# Side-chain replacements in a minibinder against a PIN family toxin

The target was a putative toxin-antitoxin system toxin component of the PIN family, from Candidatus Amesbacteria.

Target sequence: MARVAIDSNVFVSALLFGGKPSACLKLVYEQEIIGITSDPVISETLDVLAKKFKFAIGQLEETRKLIEKNFIKVYPSITLNVSRDPDDNRILETALAGKCEFIITGDTDLLTLKKFKSILILTPSDFLKPLTDTA

Starting binder: NEFAERFMDRLDERAKNVKELSDEELKEAYEVLSNYYDYVKGLDVDDDEELYEKRIKRIEKNMKRVEKEMRRRGQ

In silico complex, binder last:
Amino acid sequence: MARVAIDSNVFVSALLFGGKPSACLKLVYEQEIIGITSDPVISETLDVLAKKFKFAIGQLEETRKLIEKNFIKVYPSITLNVSRDPDDNRILETALAGKCEFIITGDTDLLTLKKFKSILILTPSDFLKPLTDTA
Amino acid sequence: NEFAERFMDRLDERAKNVKELSDEELKEAYEVLSNYYDYVKGLDVDDDEELYEKRIKRIEKNMKRVEKEMRRRGQ
């Protein structure tokens, strides 16, 4: 099974929009792929929901429980400074620690990188295209 | 998506009841709608175009309601 790190912006779009982002999370919920996350990625997700979208404490707790129930949490031991955006480095560190094959993100800066070591960086839409051939 | 629909229903309810909001709540409602509009506008929506268009129209409708009330209050 593919090991995948989901960026905070994809968690937010899956929860607030749906569509392809939601389809990626569904693969994790249905155990078709292995979802990898970390405390910094969860924290960033909750911070966006709280600050930009004014989620109440109960809604934030519901979100945290959903992610932690369905994702394997890793604890990166390496600190990267590949990107000037600290949050971009947090998802890269998470993917490395989780031995991920993919990072799924909507962040154009990460997408411009295309690849980090052996880890492919894809949009939700691009990630879902290869999976139609794996039956 | 049930999570997304609950979020949108809450935004709809606030926008329908704008006159009952405090000045601070009205400002917050507009802030949330504006942030959500920008977030959806920035999404990669290749195969999600119909959902995207429906979502943008729903947000815009709510923003217009809130903007109208803000203008009435002189904000």

Every structure and change in binding described here was predicted by computation, not measured.

## Round 1

Glycine in place of the binder's Asp46 was scored against the template, the best design so far and initially the starting binder. The predicted verdict was neutral, so the template stayed. Either residue at this loop position only grazed the target's Ser125, suggesting that the carboxylate contributed little.

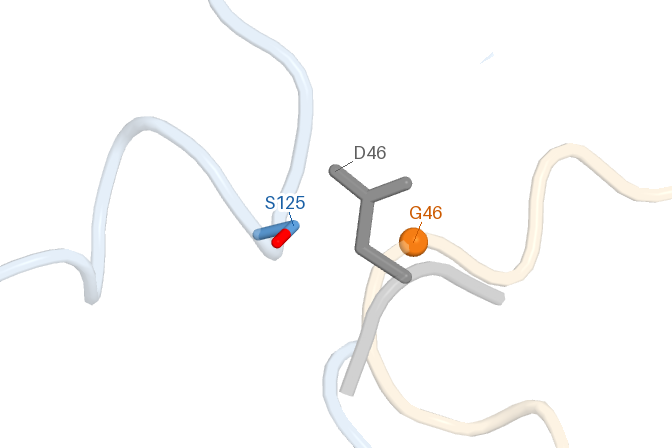
Glycine in place of Asp46 near the target's Ser125, with the old side chain gray, the new one orange and target residues blue. Only one of the repeated predictions is pictured each time, with dashes for its possible hydrogen bonds; the description keeps to bonds found in a majority of the models.

## Round 2

With methionine in place of Phe3, glutamate in place of Asp44 and serines in place of Asp47 and Asp48, the binder's predicted hold loosened. Met3, in the first helix, kept the target's Leu15 but lost its Glu62. None of the new loop residues made steady contact, whereas Asp47 and Asp48 had both rested against the target's Lys20. Removing acids beside a lysine may have contributed.

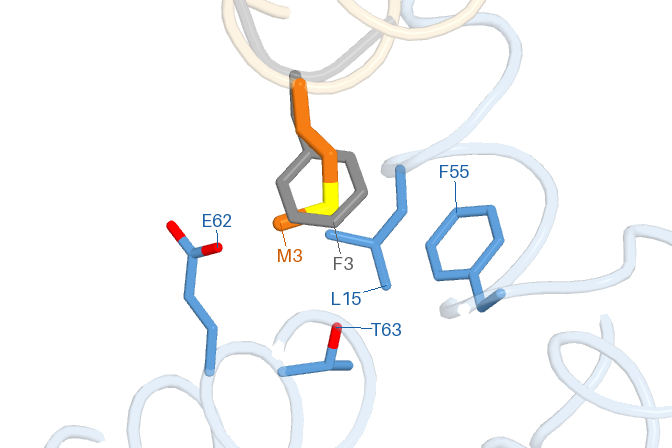
Methionine in place of Phe3, with the target's Leu15, Phe55, Glu62 and Thr63.

## Round 3

Lysine in place of Ala4, arginine in place of Glu28, glutamate in place of Asp46 and leucine in place of Asp47 together appeared highly detrimental to predicted binding. No reliable complex emerged. In the template, Ala4 nestled against the target's Leu16 and Phe17, and Glu28 against its Lys54, so crowding and charge repulsion were possible causes.

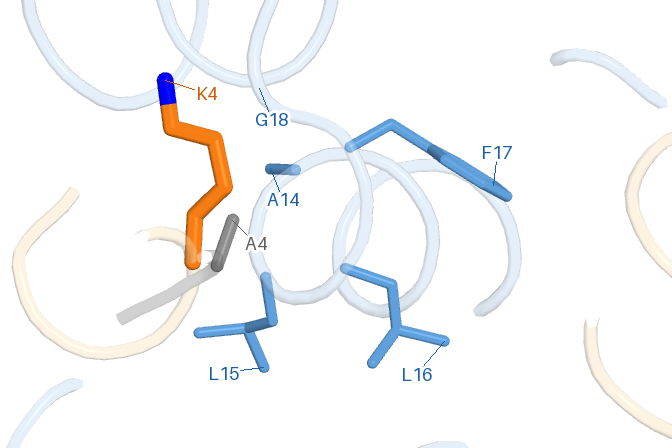
Lysine in place of Ala4, with the target's Ala14 through Gly18.

## Round 4

Threonine in place of Phe3, glutamines in place of Ala4 and Phe7, and serine in place of Asp47 were flagged as probably far looser than the template in predicted binding. Thr3 scarcely reached the target's Leu15, and position 4 lost its backbone hydrogen bond to that residue. Gln7 gave up the target's Leu16 and Phe53, while Ser47 left its Lys20. New hydrogen bonds from the glutamines to the target's Ala14 and Gln59 apparently could not repay these losses.

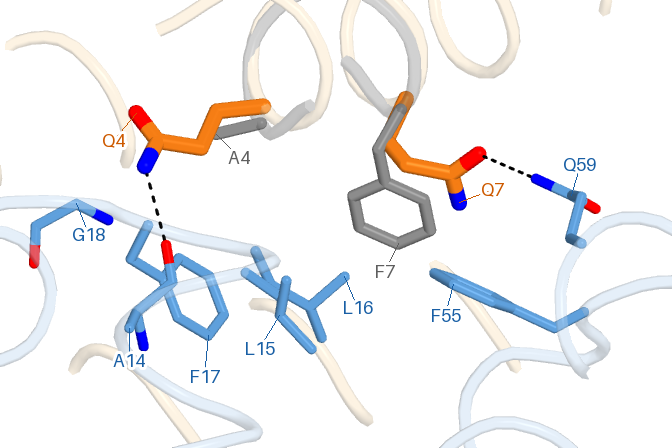
Glutamines in place of Ala4 and Phe7, with the target's Ala14 through Gly18, Phe55 and Gln59.

## Round 5

The variant with phenylalanine in place of Ala4, methionine in place of Phe7, valine in place of Arg10 and threonine in place of Asp44 was predicted to bind far less avidly than the template. It could not be placed reliably on the target. Arg10 and Asp44 had been peripheral, so suspicion fell on added bulk at position 4 and the missing ring at position 7, though neither was tested alone.

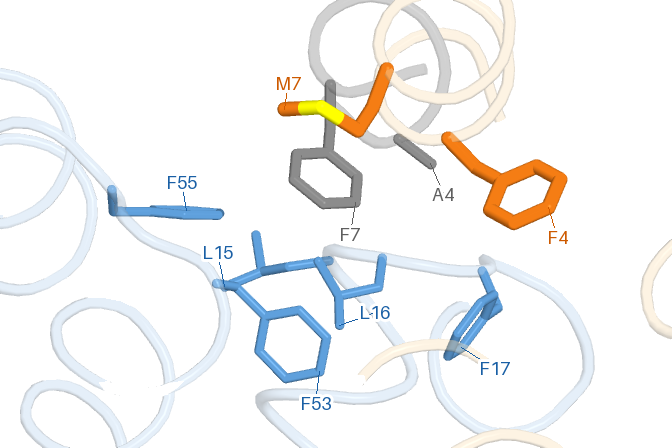
Phenylalanine in place of Ala4 and methionine in place of Phe7, with the target's Leu15, Leu16, Phe17, Phe53 and Phe55.

## Round 6

Tyrosine in place of Asp48 was scored, and the predicted verdict was a loss. The aspartate had lain against the target's Lys20 and hydrogen-bonded to its backbone. The tyrosine left Lys20, bonded to the target's Ser13 and spread over Phe17 through Gly19 and Pro21. Meanwhile the binder's Tyr36 stopped packing on the target's Leu16, and Tyr52 on its Phe17. The bulky ring may have gained contacts at its neighbors' expense.

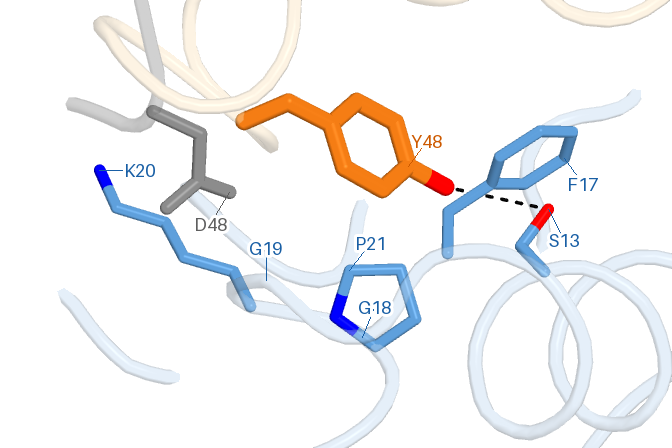
Tyrosine in place of Asp48, with the target's Ser13 and Phe17 through Pro21.

## Round 7

With glutamine in place of Glu28, glutamate in place of Asp48, phenylalanine in place of Leu51 and tryptophan in place of Tyr52, the modelled hold loosened sharply. Gln28 still met the target's Lys54, but Glu48 and Phe51 both came off its Phe17. Trp52 retained that contact. The binder's Tyr39 and Arg55 also lost hydrogen bonds, hinting that larger side chains in and beside the third helix had disturbed the fit.

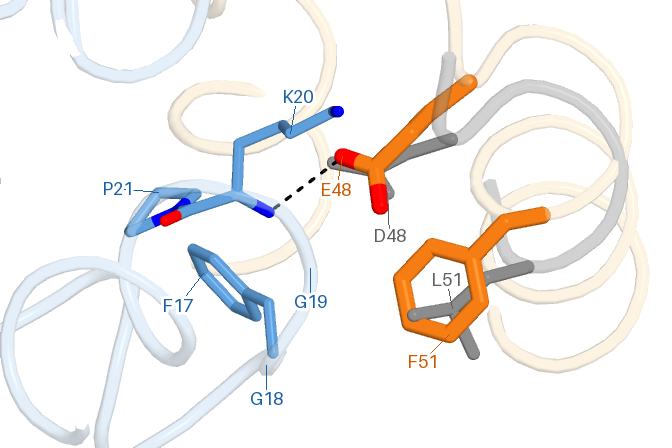
Glutamate in place of Asp48 and phenylalanine in place of Leu51, with the target's Phe17 through Pro21.

## Round 8

Isoleucine in place of Arg55 appeared inconsequential for predicted binding and was not kept. This third-helix arginine had hydrogen-bonded to the backbone of the target's Leu16 and Phe17. Isoleucine could not do so but still leaned on Phe17, suggesting that those bonds were dispensable.

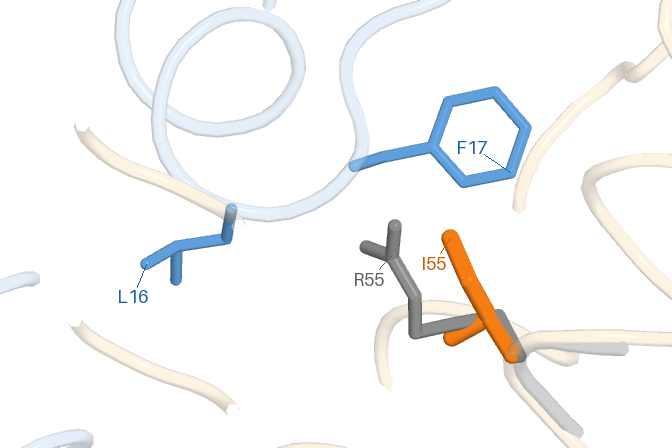
Isoleucine in place of Arg55, with the target's Leu16 and Phe17.

## Round 9

Aspartates in place of Phe3 and Asn35, with isoleucines in place of Arg6 and Leu51, were flagged for probably looser predicted binding than the template. Position 6 lost its salt bridge to the target's Glu62, and position 35 its hydrogen bond to the backbone of the target's Lys52. Asp3 put a charge against the target's nonpolar Leu15, while Ile51 stayed on its Phe17. The cost could not be assigned to one replacement.

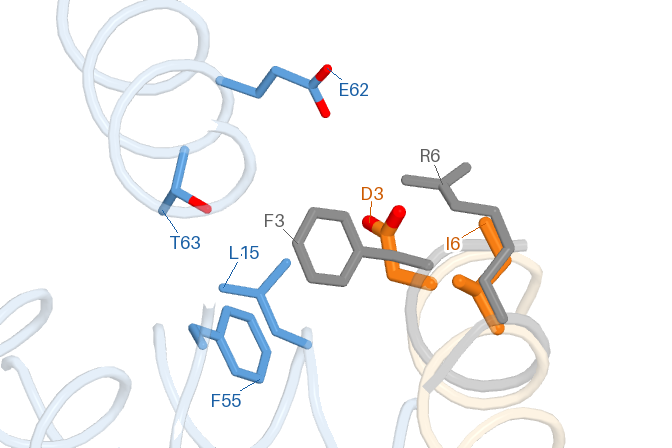
Aspartate in place of Phe3 and isoleucine in place of Arg6, with the target's Leu15, Phe55, Glu62 and Thr63.

## Round 10

The variant with asparagine in place of Tyr39 was expected to bind less avidly than the template. From the second helix, the tyrosine had covered the target's Val12, Ser13 and Phe53 and hydrogen-bonded to the backbone of its Asn9. Asparagine lost the bond and merely brushed the other residues, so it was probably too small for the site.

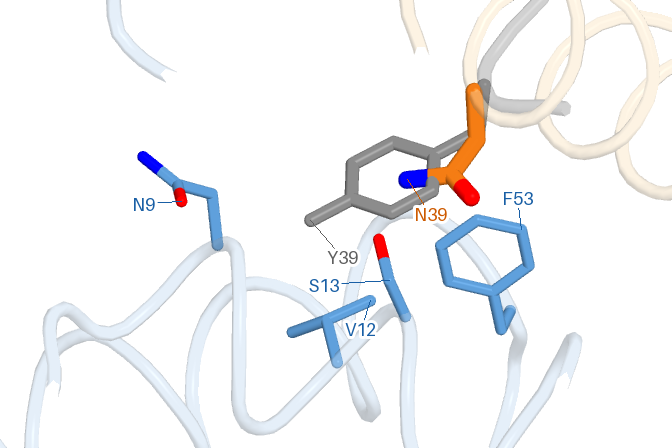
Asparagine in place of Tyr39, with the target's Asn9, Val12, Ser13 and Phe53.

## Round 11

Isoleucine in place of Phe3, valine in place of Glu28, arginine in place of Tyr36 and glutamine in place of Tyr52 were scored together. The predicted verdict was a large loss, with no trustworthy binding arrangement. The tyrosines had lain against the target's Leu16, Phe17 and Phe53, an oily surface that would be expected to suit arginine and glutamine poorly, but the cause remained unresolved.

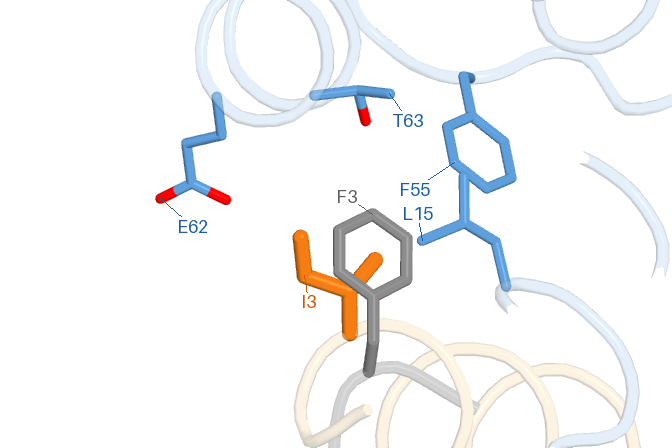
Isoleucine in place of Phe3, with the target's Leu15, Phe55, Glu62 and Thr63.

## Round 12

With histidine in place of Asn1, the predicted hold was essentially unchanged, as was the template. The asparagine had hydrogen-bonded to the target's Ser22 and Ala14 backbone, whereas histidine made no lasting contact. Bonds from an exposed chain end may have been worth little.

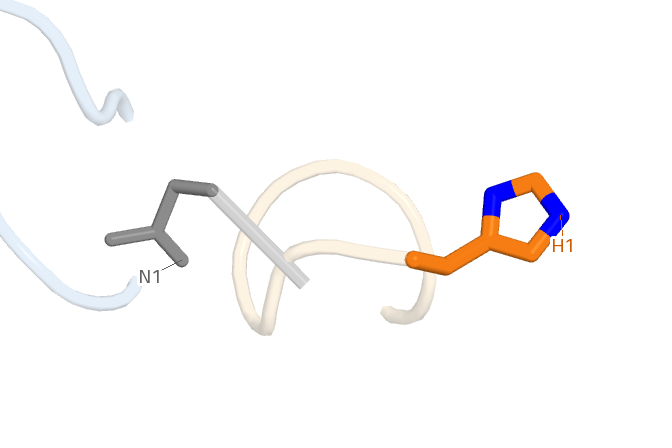
Histidine in place of Asn1, with the old binder laid onto the new pose and no target residue close enough to draw.

## Round 13

Isoleucines in place of Arg6 and Leu43, methionine in place of Arg10 and arginine in place of Tyr39 appeared strongly detrimental to predicted binding. The salt bridge to the target's Glu62 disappeared, and Met10 found no steady partner. Arg39 kept only the target's Val12, and Ile43 only its Phe17. Both had let go of the target's Ser13, which plausibly added to the damage.

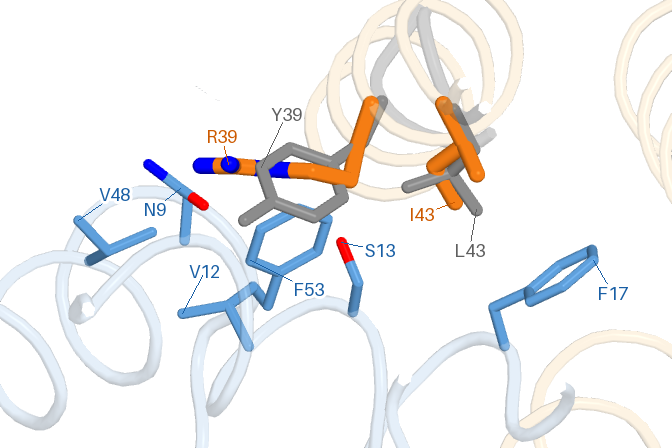
Arginine in place of Tyr39 and isoleucine in place of Leu43, with the target's Asn9, Val12, Ser13, Phe17, Val48 and Phe53.

## Round 14

Histidine in place of Phe7, tryptophan in place of Tyr36, asparagine in place of Asp47 and tyrosine in place of Arg55 were flagged for probably much looser predicted binding. No dependable complex was available to explain why. The binder's Phe7 and Tyr36 had shared the target's Leu16 and Phe53, where a more polar ring or a larger one might have fitted badly.

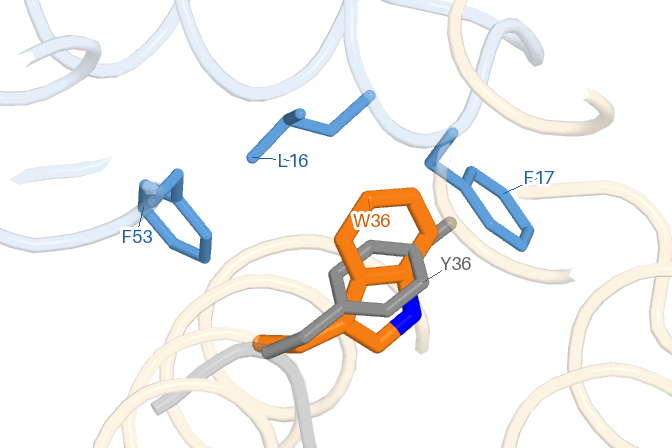
Tryptophan in place of Tyr36, with the target's Leu16, Phe17 and Phe53.

## Round 15

The variant with histidine in place of Tyr39 was predicted to bind more avidly, and it became the template. Histidine kept the packing against the target's Val12, Ser13 and Phe53, and exchanged the hydrogen bond to its Asn9 backbone for one to Ser13. The binder's Asn35 also reached the target's Phe53. A compact polar ring seemed to supply the coverage that asparagine and arginine had lacked, along with a well-placed bond.

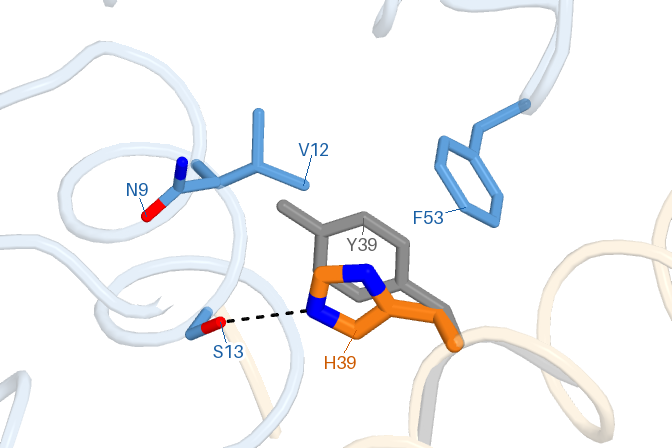
Histidine in place of Tyr39, with the target's Asn9, Val12, Ser13 and Phe53.

## Round 16

Alanine in place of Tyr36 was scored against the new template. The predicted verdict was neutral, and it was not adopted. This second-helix position lost the target's Leu16 and Phe53 and touched its Phe17 instead. The binder's Phe7, Met8 and His39 also gained Phe17, although His39 stopped packing on Ser13 and Phe53. Removing the ring apparently let the interface repack around the target's Phe17, roughly balancing the losses.

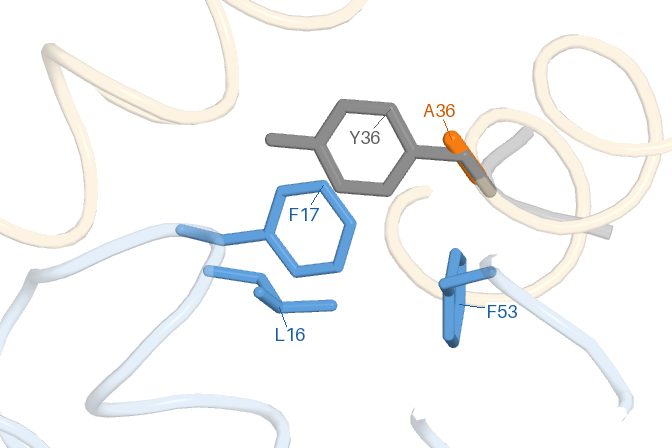
Alanine in place of Tyr36, with the target's Leu16, Phe17 and Phe53.

## Round 17

With glycine in place of Asp46, now alongside His39, the modelled hold was about the same, and the template stayed. As before, the position only skimmed the target's Ser125 with or without a side chain.

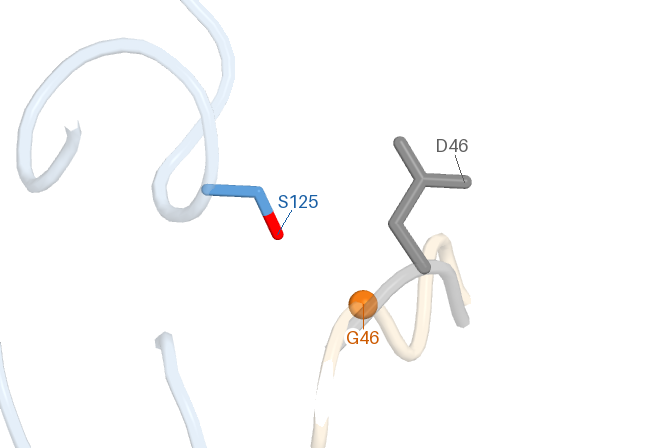
Glycine in place of Asp46, with the target's Ser125.

## Round 18

Glutamate in place of Asn1, serine in place of Glu2, proline in place of Phe3 and alanine in place of Tyr36 together appeared beneficial to predicted binding, and all were carried forward. The first two positions made no stable contact, while Pro3 kept the target's Leu15. The binder's Phe7, Met8, Ala36 and His39 again gathered around the target's Phe17, and Arg6 lost its salt bridge to the target's Glu62.

Since Ala36 alone had been neutral, the gain seemed to need something from the altered N-terminus, though the contacts did not show what. Serine followed by proline often starts a helix well, which offered one possible explanation.

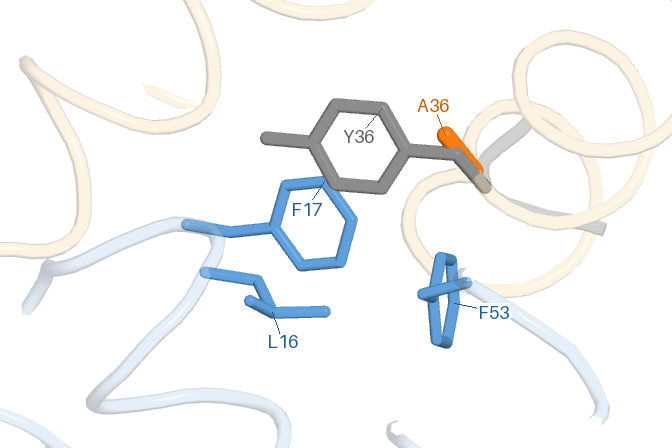
Alanine in place of Tyr36, with the target's Leu16, Phe17 and Phe53.

## The resulting binder

The best design overall came from round 18 and carried Glu1, Ser2, Pro3, Ala36 and His39. It was predicted to bind far better than the starting binder, with a confidently modelled interface.

Final sequence: ESPAERFMDRLDERAKNVKELSDEELKEAYEVLSNAYDHVKGLDVDDDEELYEKRIKRIEKNMKRVEKEMRRRGQ

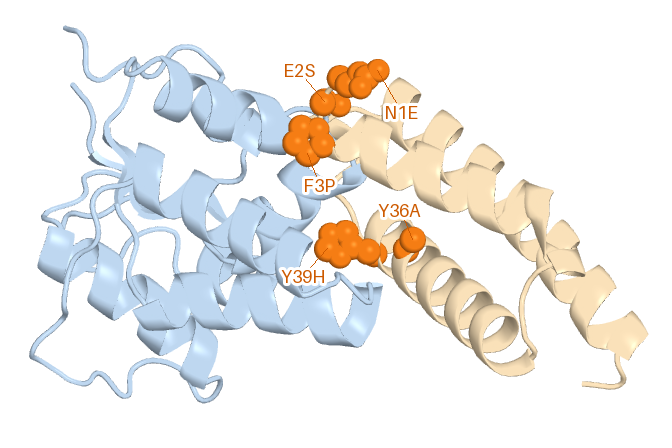
The final complex, with the target pale blue, the binder pale orange and side chains differing from the start as orange spheres.

## What this target wants

The predictions favored a close, largely nonpolar fit around the target's Leu15, Leu16, Phe17, Phe53 and Phe55. The binder supplied a small Ala4, hydrogen-bonded to Leu15 through its backbone, and an aromatic Phe7 spanning the rest of that patch. Its Met8, Ala36, Val40 and Tyr52 completed the surround of the target's Phe17. At binder position 39, the clearest single gain came from a compact ring able to bond to the target's Ser13.

At the edges, the favored design kept Glu28 and Glu31 by the target's Lys54, Asn35 bonded to the backbone of its Lys52, and short acids at positions 47 and 48 by its Gly19 and Lys20. Binder positions 1, 46 and 55 tolerated the single replacements tried, and position 36 needed no ring.

The predictions argued against tyrosine at position 48 and asparagine at 39. They also disfavored enlarging Ala4, replacing Phe7 or adding bulk at 51 and 52, though those warnings rested only on combined replacements.